Scientist: The target is the toxin RelE from Erysipelotrichales, or possibly one domain of it: MNWDYVLTEEAKKDFKKMDGTQKQIVLAMLEKLRINPLPKFKGGYGIPLGNDTTTGNLSTYLKLKARGFGIRIVYELIEEDGISKVIVIGMREDKKVYKQAVKRIRQQKAD

The starting binder is a nanobody: QVQLQESGGGLVQAGGSLRLSCAASGNISSIYVMGWYRQAPGKEREFVAAILRNGNTNYADSVKGRFTISRDNAKNTVYLQMNSLKPEDTAVYYCASNFEAYWGQGTQVTVSS

Where do they meet?

Colleague: On the target's helical stretch from Gly20 to Ile35, along with its strand residue Ala66 and loop residues Tyr45, Gly68 and Phe69. Numbering is sequential along each chain, without an antibody scheme. Every structure and effect on binding here is computed rather than measured.

Scientist: The first trial makes two binder changes, p.Tyr32Phe and p.Tyr102Phe. Tyr32, in CDR1, lies against target Leu27, Ala28 and Glu31, and Tyr102, in CDR3, against target Ile35. What happens?

Colleague: The pair is predicted to be harmless. Both rings keep their partners, so the hydroxyls seem dispensable. The starting design remains the running best.

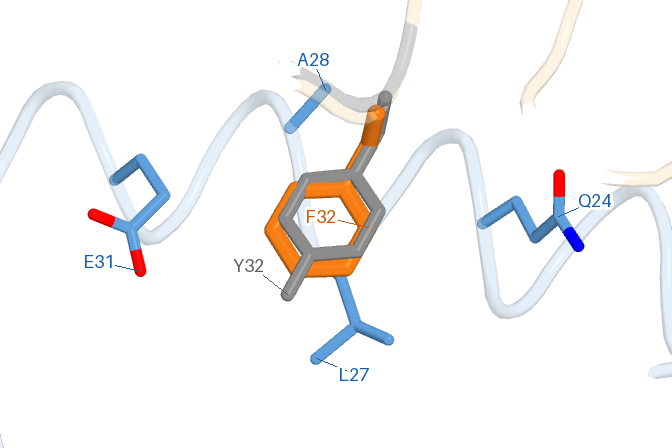
The p.Tyr32Phe change beside target Gln24, Leu27, Ala28 and Glu31, with the old side chain gray, the new one orange and target residues blue. Throughout, dashed lines are the polar contacts of just the one model drawn; the text counts only contacts that most of the models share.

Scientist: In CDR3, Ala101 hydrogen-bonds through its backbone to target Tyr45. What about p.Ala101Phe?

Colleague: It is predicted to weaken binding greatly. No reliable pose emerges, though a ring may simply be too large here.

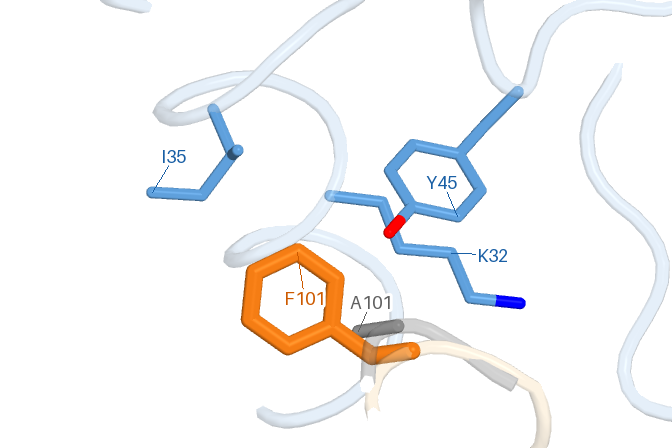
The p.Ala101Phe change with target Lys32, Ile35 and Tyr45.

Scientist: And p.Ala101Gln, at that same link to target Tyr45?

Colleague: Also very harmful in the prediction, with no dependable placement. Glutamine is polar and flexible, so size seems a likelier problem than greasiness.

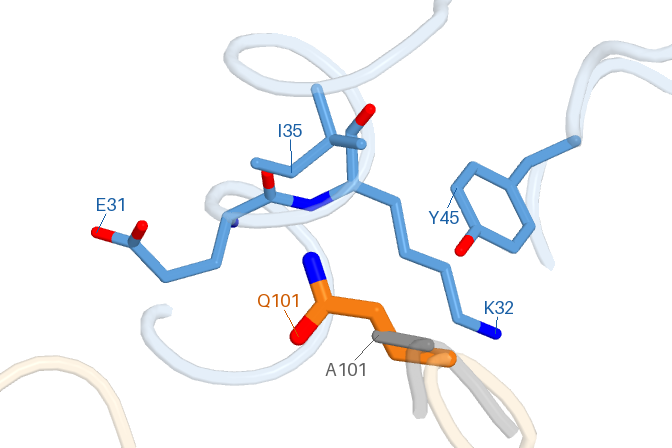
The p.Ala101Gln change with target Glu31, Lys32, Ile35 and Tyr45.

Scientist: Next, p.Ala101Val comes with p.Leu52Glu. Leu52, in CDR2, touches target Thr21, Ile25 and Phe69.

Colleague: Predicted binding is far weaker, and the pose is uncertain. A charge beside that largely nonpolar patch could be costly, but valine may share the blame.

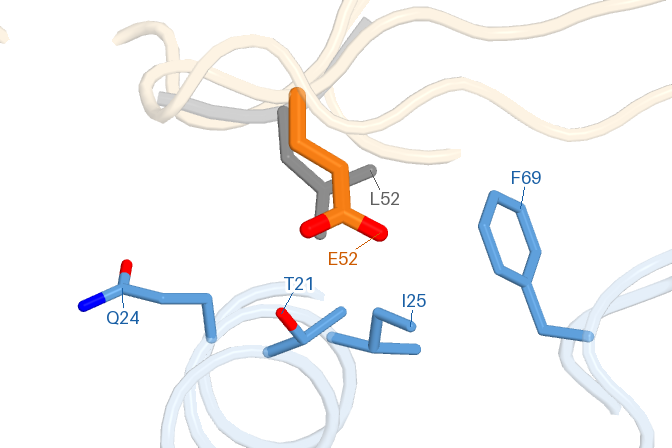
The p.Leu52Glu change with target Thr21, Gln24, Ile25 and Phe69.

Scientist: How about p.Asn56Asp with p.Phe99Ile? Asn56, in CDR2, hydrogen-bonds to target Thr21. Phe99, in CDR3, contacts target Ile25, Ala28, Met29, Ala66 and Phe69, and its backbone bonds to target Lys32.

Colleague: Together they are predicted to strengthen binding, and this becomes the running best. Asp56 keeps its hydrogen bond. Ile99 keeps the backbone bond and target Ile25, Ala66 and Phe69, while binder Ala101 now reaches target Lys32. A smaller side chain may let CDR3 settle better, but neither change can be credited alone.

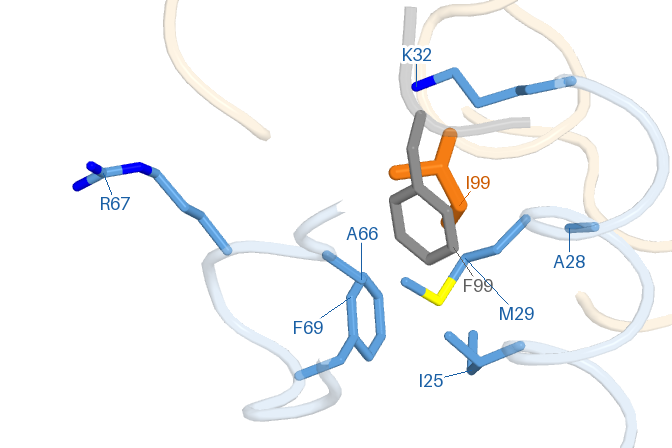
The p.Phe99Ile change with target Ile25, Ala28, Met29, Lys32, Ala66, Arg67 and Phe69.

Scientist: Leu52 now rests against target Thr21 and Gln24. What does p.Leu52Thr do?

Colleague: It is predicted to be helpful and joins the running best. Thr52 touches only target Gln24, but binder Val33 gains target Ile25, and binder Asp56 nestles against target Thr21. The shorter, uncharged side chain probably lets its neighbours approach.

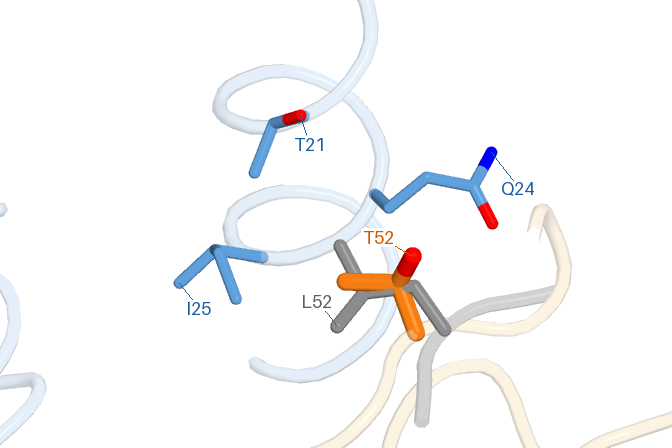
The p.Leu52Thr change with target Thr21, Gln24 and Ile25.

Scientist: Consider p.Tyr32Trp with p.Ala101Val. Tyr32 now covers target Gln24, Leu27, Ala28 and Glu31, while Ala101 meets target Lys32 and Tyr45.

Colleague: The prediction is weaker binding. Trp32 loses target Glu31, and Val101 keeps alanine's contacts. Added bulk at either position could be responsible.

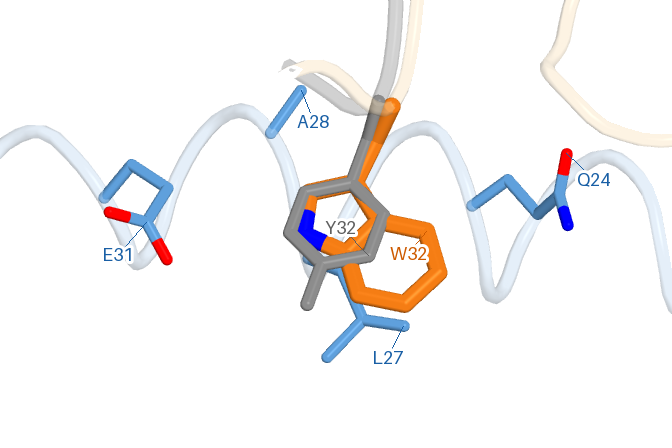
The p.Tyr32Trp change with target Gln24, Leu27, Ala28 and Glu31.

Scientist: What of p.Asp56Thr with p.Glu100Tyr? Asp56 bonds to target Thr21, and Glu100, in CDR3, forms a salt bridge with target Arg67.

Colleague: That pair is predicted to be harmful. Thr56 preserves its contacts. Tyr100 trades the salt bridge for packing against target Arg67 and a hydrogen bond to the backbone of target Lys65. The ring may fit poorly, though this trial doesn't isolate it.

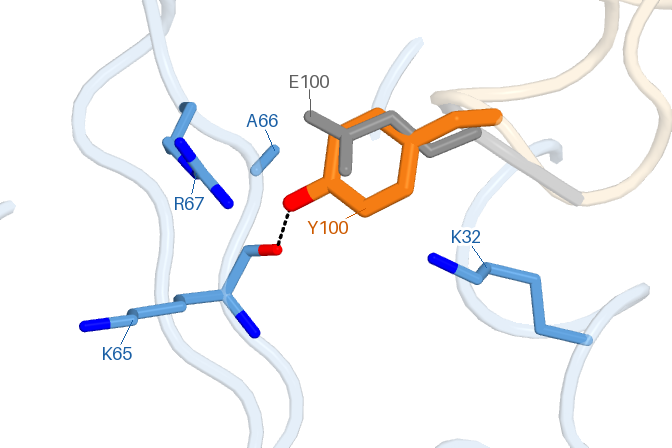
The p.Glu100Tyr change with target Lys32, Lys65, Ala66 and Arg67.

Scientist: And p.Ala101Ser alone, where alanine touches target Lys32 and bonds to target Tyr45?

Colleague: Predicted binding is about the same, so the running best stands. Serine keeps the backbone bond and adds a hydrogen bond to target Lys32. It seems small enough to fit, but the new bond may only repay the cost of shedding water.

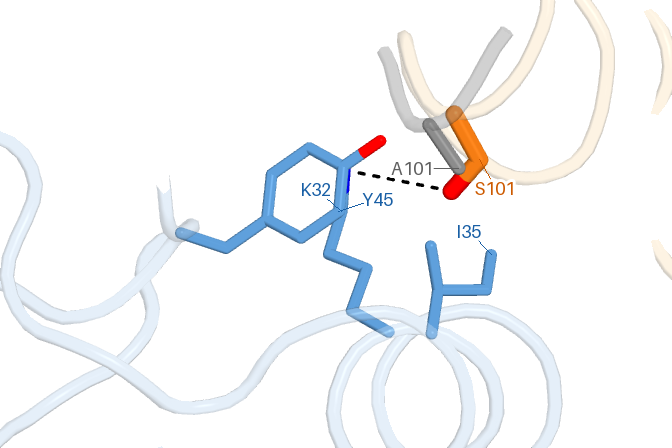
The p.Ala101Ser change with target Lys32, Ile35 and Tyr45.

Scientist: Then p.Asp56Ser and p.Glu100Leu, replacing the acids that meet target Thr21 and Arg67?

Colleague: They are predicted to be harmless, and aren't carried forward. Ser56 still bonds to target Thr21, whereas Leu100 only grazes target Tyr45. Apparently neither charge is essential, so the lost salt bridge alone is unlikely to explain the Tyr100 result.

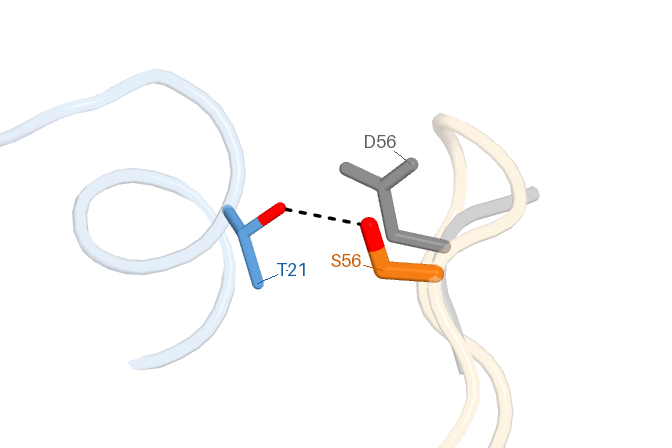
The p.Asp56Ser change with target Thr21.

Scientist: Now p.Tyr32Gly with p.Asn98Gly. Tyr32 lies along the target helix, and Asn98, in CDR3, touches target Ala28.

Colleague: These are predicted to weaken binding sharply, leaving no trustworthy pose. Glycines remove packing surface and can loosen loops, and either effect might matter.

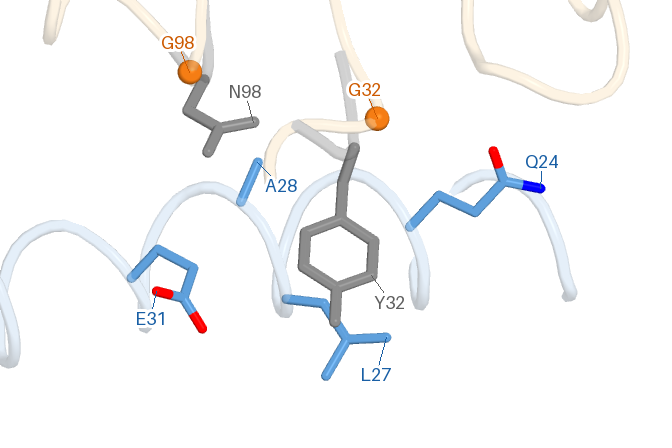
The p.Tyr32Gly and p.Asn98Gly changes with target Gln24, Leu27, Ala28 and Glu31.

Scientist: What about p.Tyr32Ile on that helix, with p.Asp56Thr opposite target Thr21?

Colleague: No real difference in binding is predicted, and the running best stays. Ile32 holds target Gln24, Leu27 and Ala28 but loses Glu31. Thr56 touches target Thr21, this time without a hydrogen bond. Nonpolar packing at binder position 32 may be enough, even without a ring.

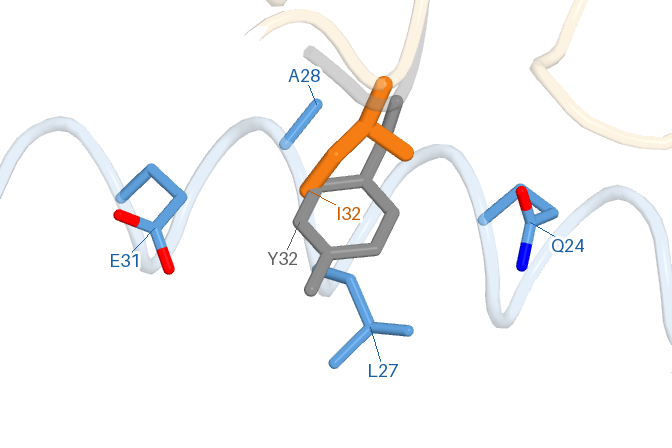
The p.Tyr32Ile change with target Gln24, Leu27, Ala28 and Glu31.

Scientist: Arg53, in CDR2, just brushes target Gln24. How does p.Arg53Lys fare?

Colleague: It is predicted to be neutral and isn't kept. Lysine retains the charge and the marginal contact, so little seems to be at stake.

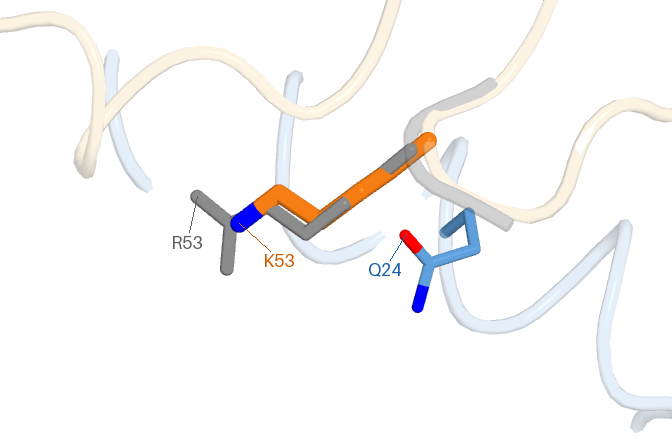
The p.Arg53Lys change with target Gln24.

Scientist: Take p.Tyr32Asn with p.Ile99Leu. Tyr32 covers the helix, and Ile99 sits against target Ile25, Ala66 and Phe69, with its backbone bonded to target Lys32.

Colleague: A large loss of binding is predicted. Yet Asn32 hydrogen-bonds to target Gln24 and still touches Leu27 and Ala28, while Leu99 keeps isoleucine's partners and adds target Ala28. The contacts don't explain so large a drop. Reduced nonpolar cover or leucine's different branching might contribute.

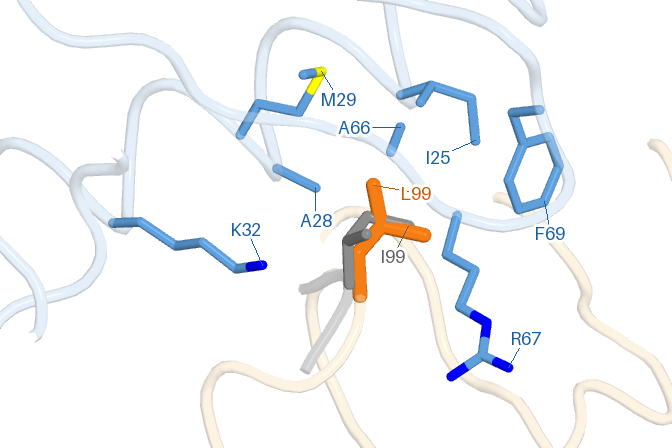
The p.Ile99Leu change with target Ile25, Ala28, Met29, Lys32, Ala66, Arg67 and Phe69.

Scientist: And p.Arg53Thr with p.Glu100Tyr, altering the light contact with target Gln24 and the salt bridge to target Arg67?

Colleague: This is predicted to be harmful. Thr53 gains a hydrogen bond to target Gln24, but Tyr100 merely skims target Lys32, Tyr45, Lys65 and Arg67. Both designs containing Tyr100 fare worse, which casts suspicion on it without proof.

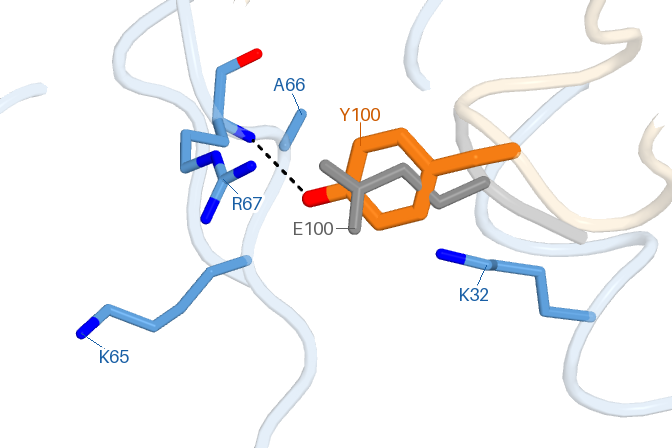
The p.Glu100Tyr change with target Lys32, Lys65, Ala66 and Arg67.

Scientist: What follows from p.Tyr32Arg with p.Asn98Ala, where both old residues contact target Ala28?

Colleague: Much weaker predicted binding, with no credible pose. A charge may suit the patch around target Leu27 and Ala28 badly, or Asn98 may be needed to shape CDR3.

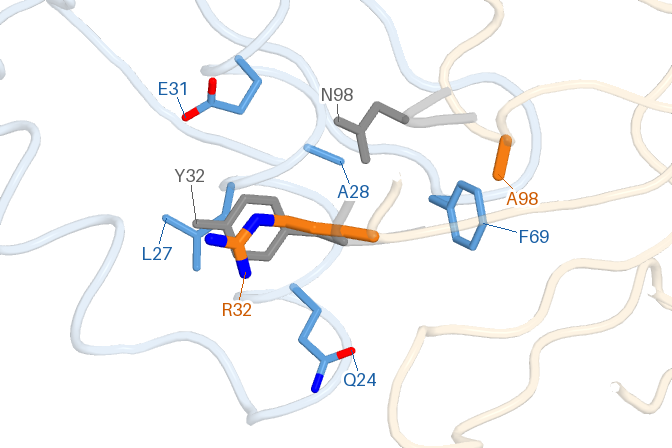
The p.Tyr32Arg and p.Asn98Ala changes with target Gln24, Leu27, Ala28, Glu31 and Phe69.

Scientist: And p.Asn98Val by itself, at that contact with target Ala28?

Colleague: It is predicted to weaken binding. The nanobody shifts, Val98 meets target Ala66 instead, and binder Tyr32 leaves target Leu27 and Glu31. This suggests that asparagine helps set the whole pose, despite its modest contact.

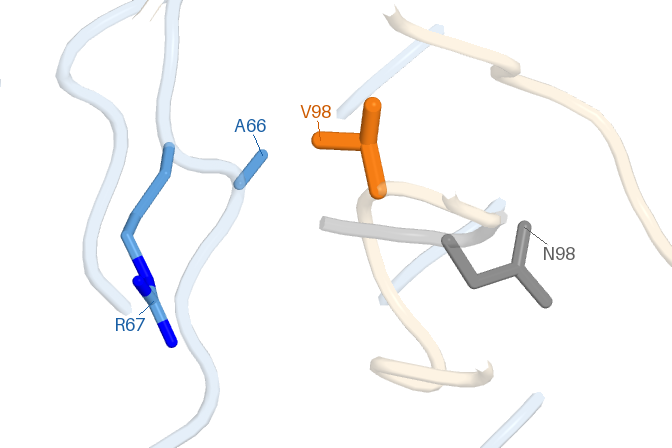
The p.Asn98Val change with target Ala66 and Arg67, the old binder laid onto the new pose.

Scientist: How about p.Asn58Lys with p.Ala101Ser? Asn58, in CDR2, bonds to the backbone of target Gly68 and touches Phe69. Ala101 meets target Lys32 and Tyr45.

Colleague: The combination is predicted to strengthen binding and becomes the running best. Lys58 keeps both contacts and also packs against target Gly68, while Ser101 again bonds to target Lys32 and Tyr45. Since serine alone is neutral, the gain probably comes from lysine's longer chain lying along the loop, or from the pairing.

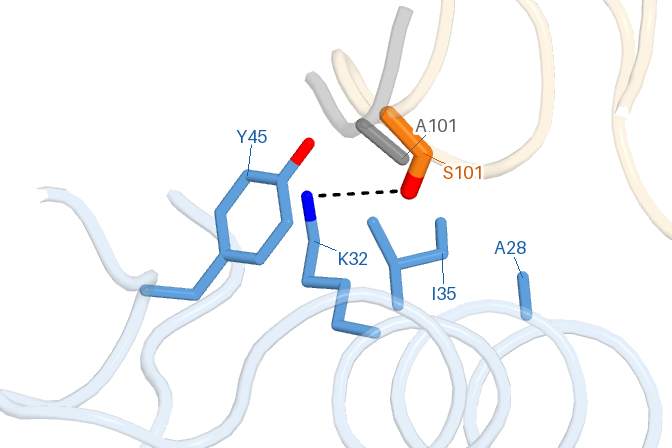
The p.Ala101Ser change with target Ala28, Lys32, Ile35 and Tyr45.

Scientist: Which design is best overall?

Colleague: The one carrying p.Leu52Thr, p.Asn56Asp, p.Asn58Lys, p.Phe99Ile and p.Ala101Ser. It is predicted to bind far better than the start, although confidence in its modelled interface is only moderate.

Its sequence is: QVQLQESGGGLVQAGGSLRLSCAASGNISSIYVMGWYRQAPGKEREFVAAITRNGDTKYADSVKGRFTISRDNAKNTVYLQMNSLKPEDTAVYYCASNIESYWGQGTQVTVSS

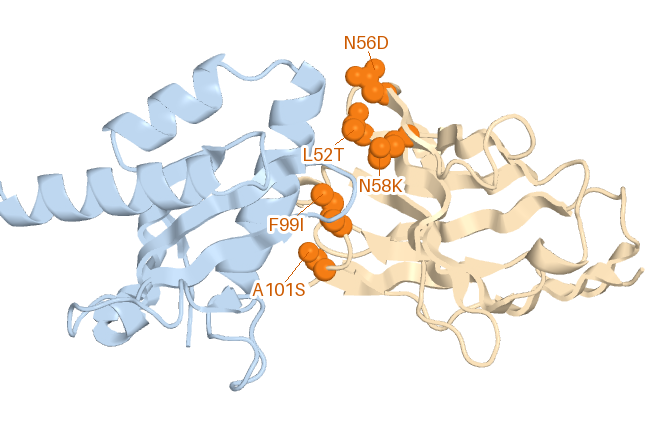
The final complex, with the target pale blue, the binder pale orange and side chains that differ from the start as orange spheres.

Scientist: So what does this target want from a binder?

Colleague: The predictions favor nonpolar cover for the target's helix and the patch beside it. That means tyrosine, phenylalanine or isoleucine at binder position 32, over target Leu27 and Ala28, and isoleucine at binder position 99, against target Ile25, Ala66 and Phe69. Binder Val33 and Tyr102 extend the packing, and binder Asn98 seems to hold the pose.

Around that core, they favor a compact threonine at binder position 52, a short polar residue at 56 facing target Thr21, and lysine at 58 along target Gly68 and Phe69. Binder position 101, beside target Lys32 and Tyr45, does best with alanine or serine.

The clearest things to avoid in the binder are bulk at 101 and valine at 98. Evidence from paired changes also cautions against glutamate at 52, tyrosine at 100, leucine at 99, glycine or alanine at 98, and glycine, asparagine, arginine or tryptophan at 32. An extra hydrogen bond alone is no guarantee of stronger predicted binding.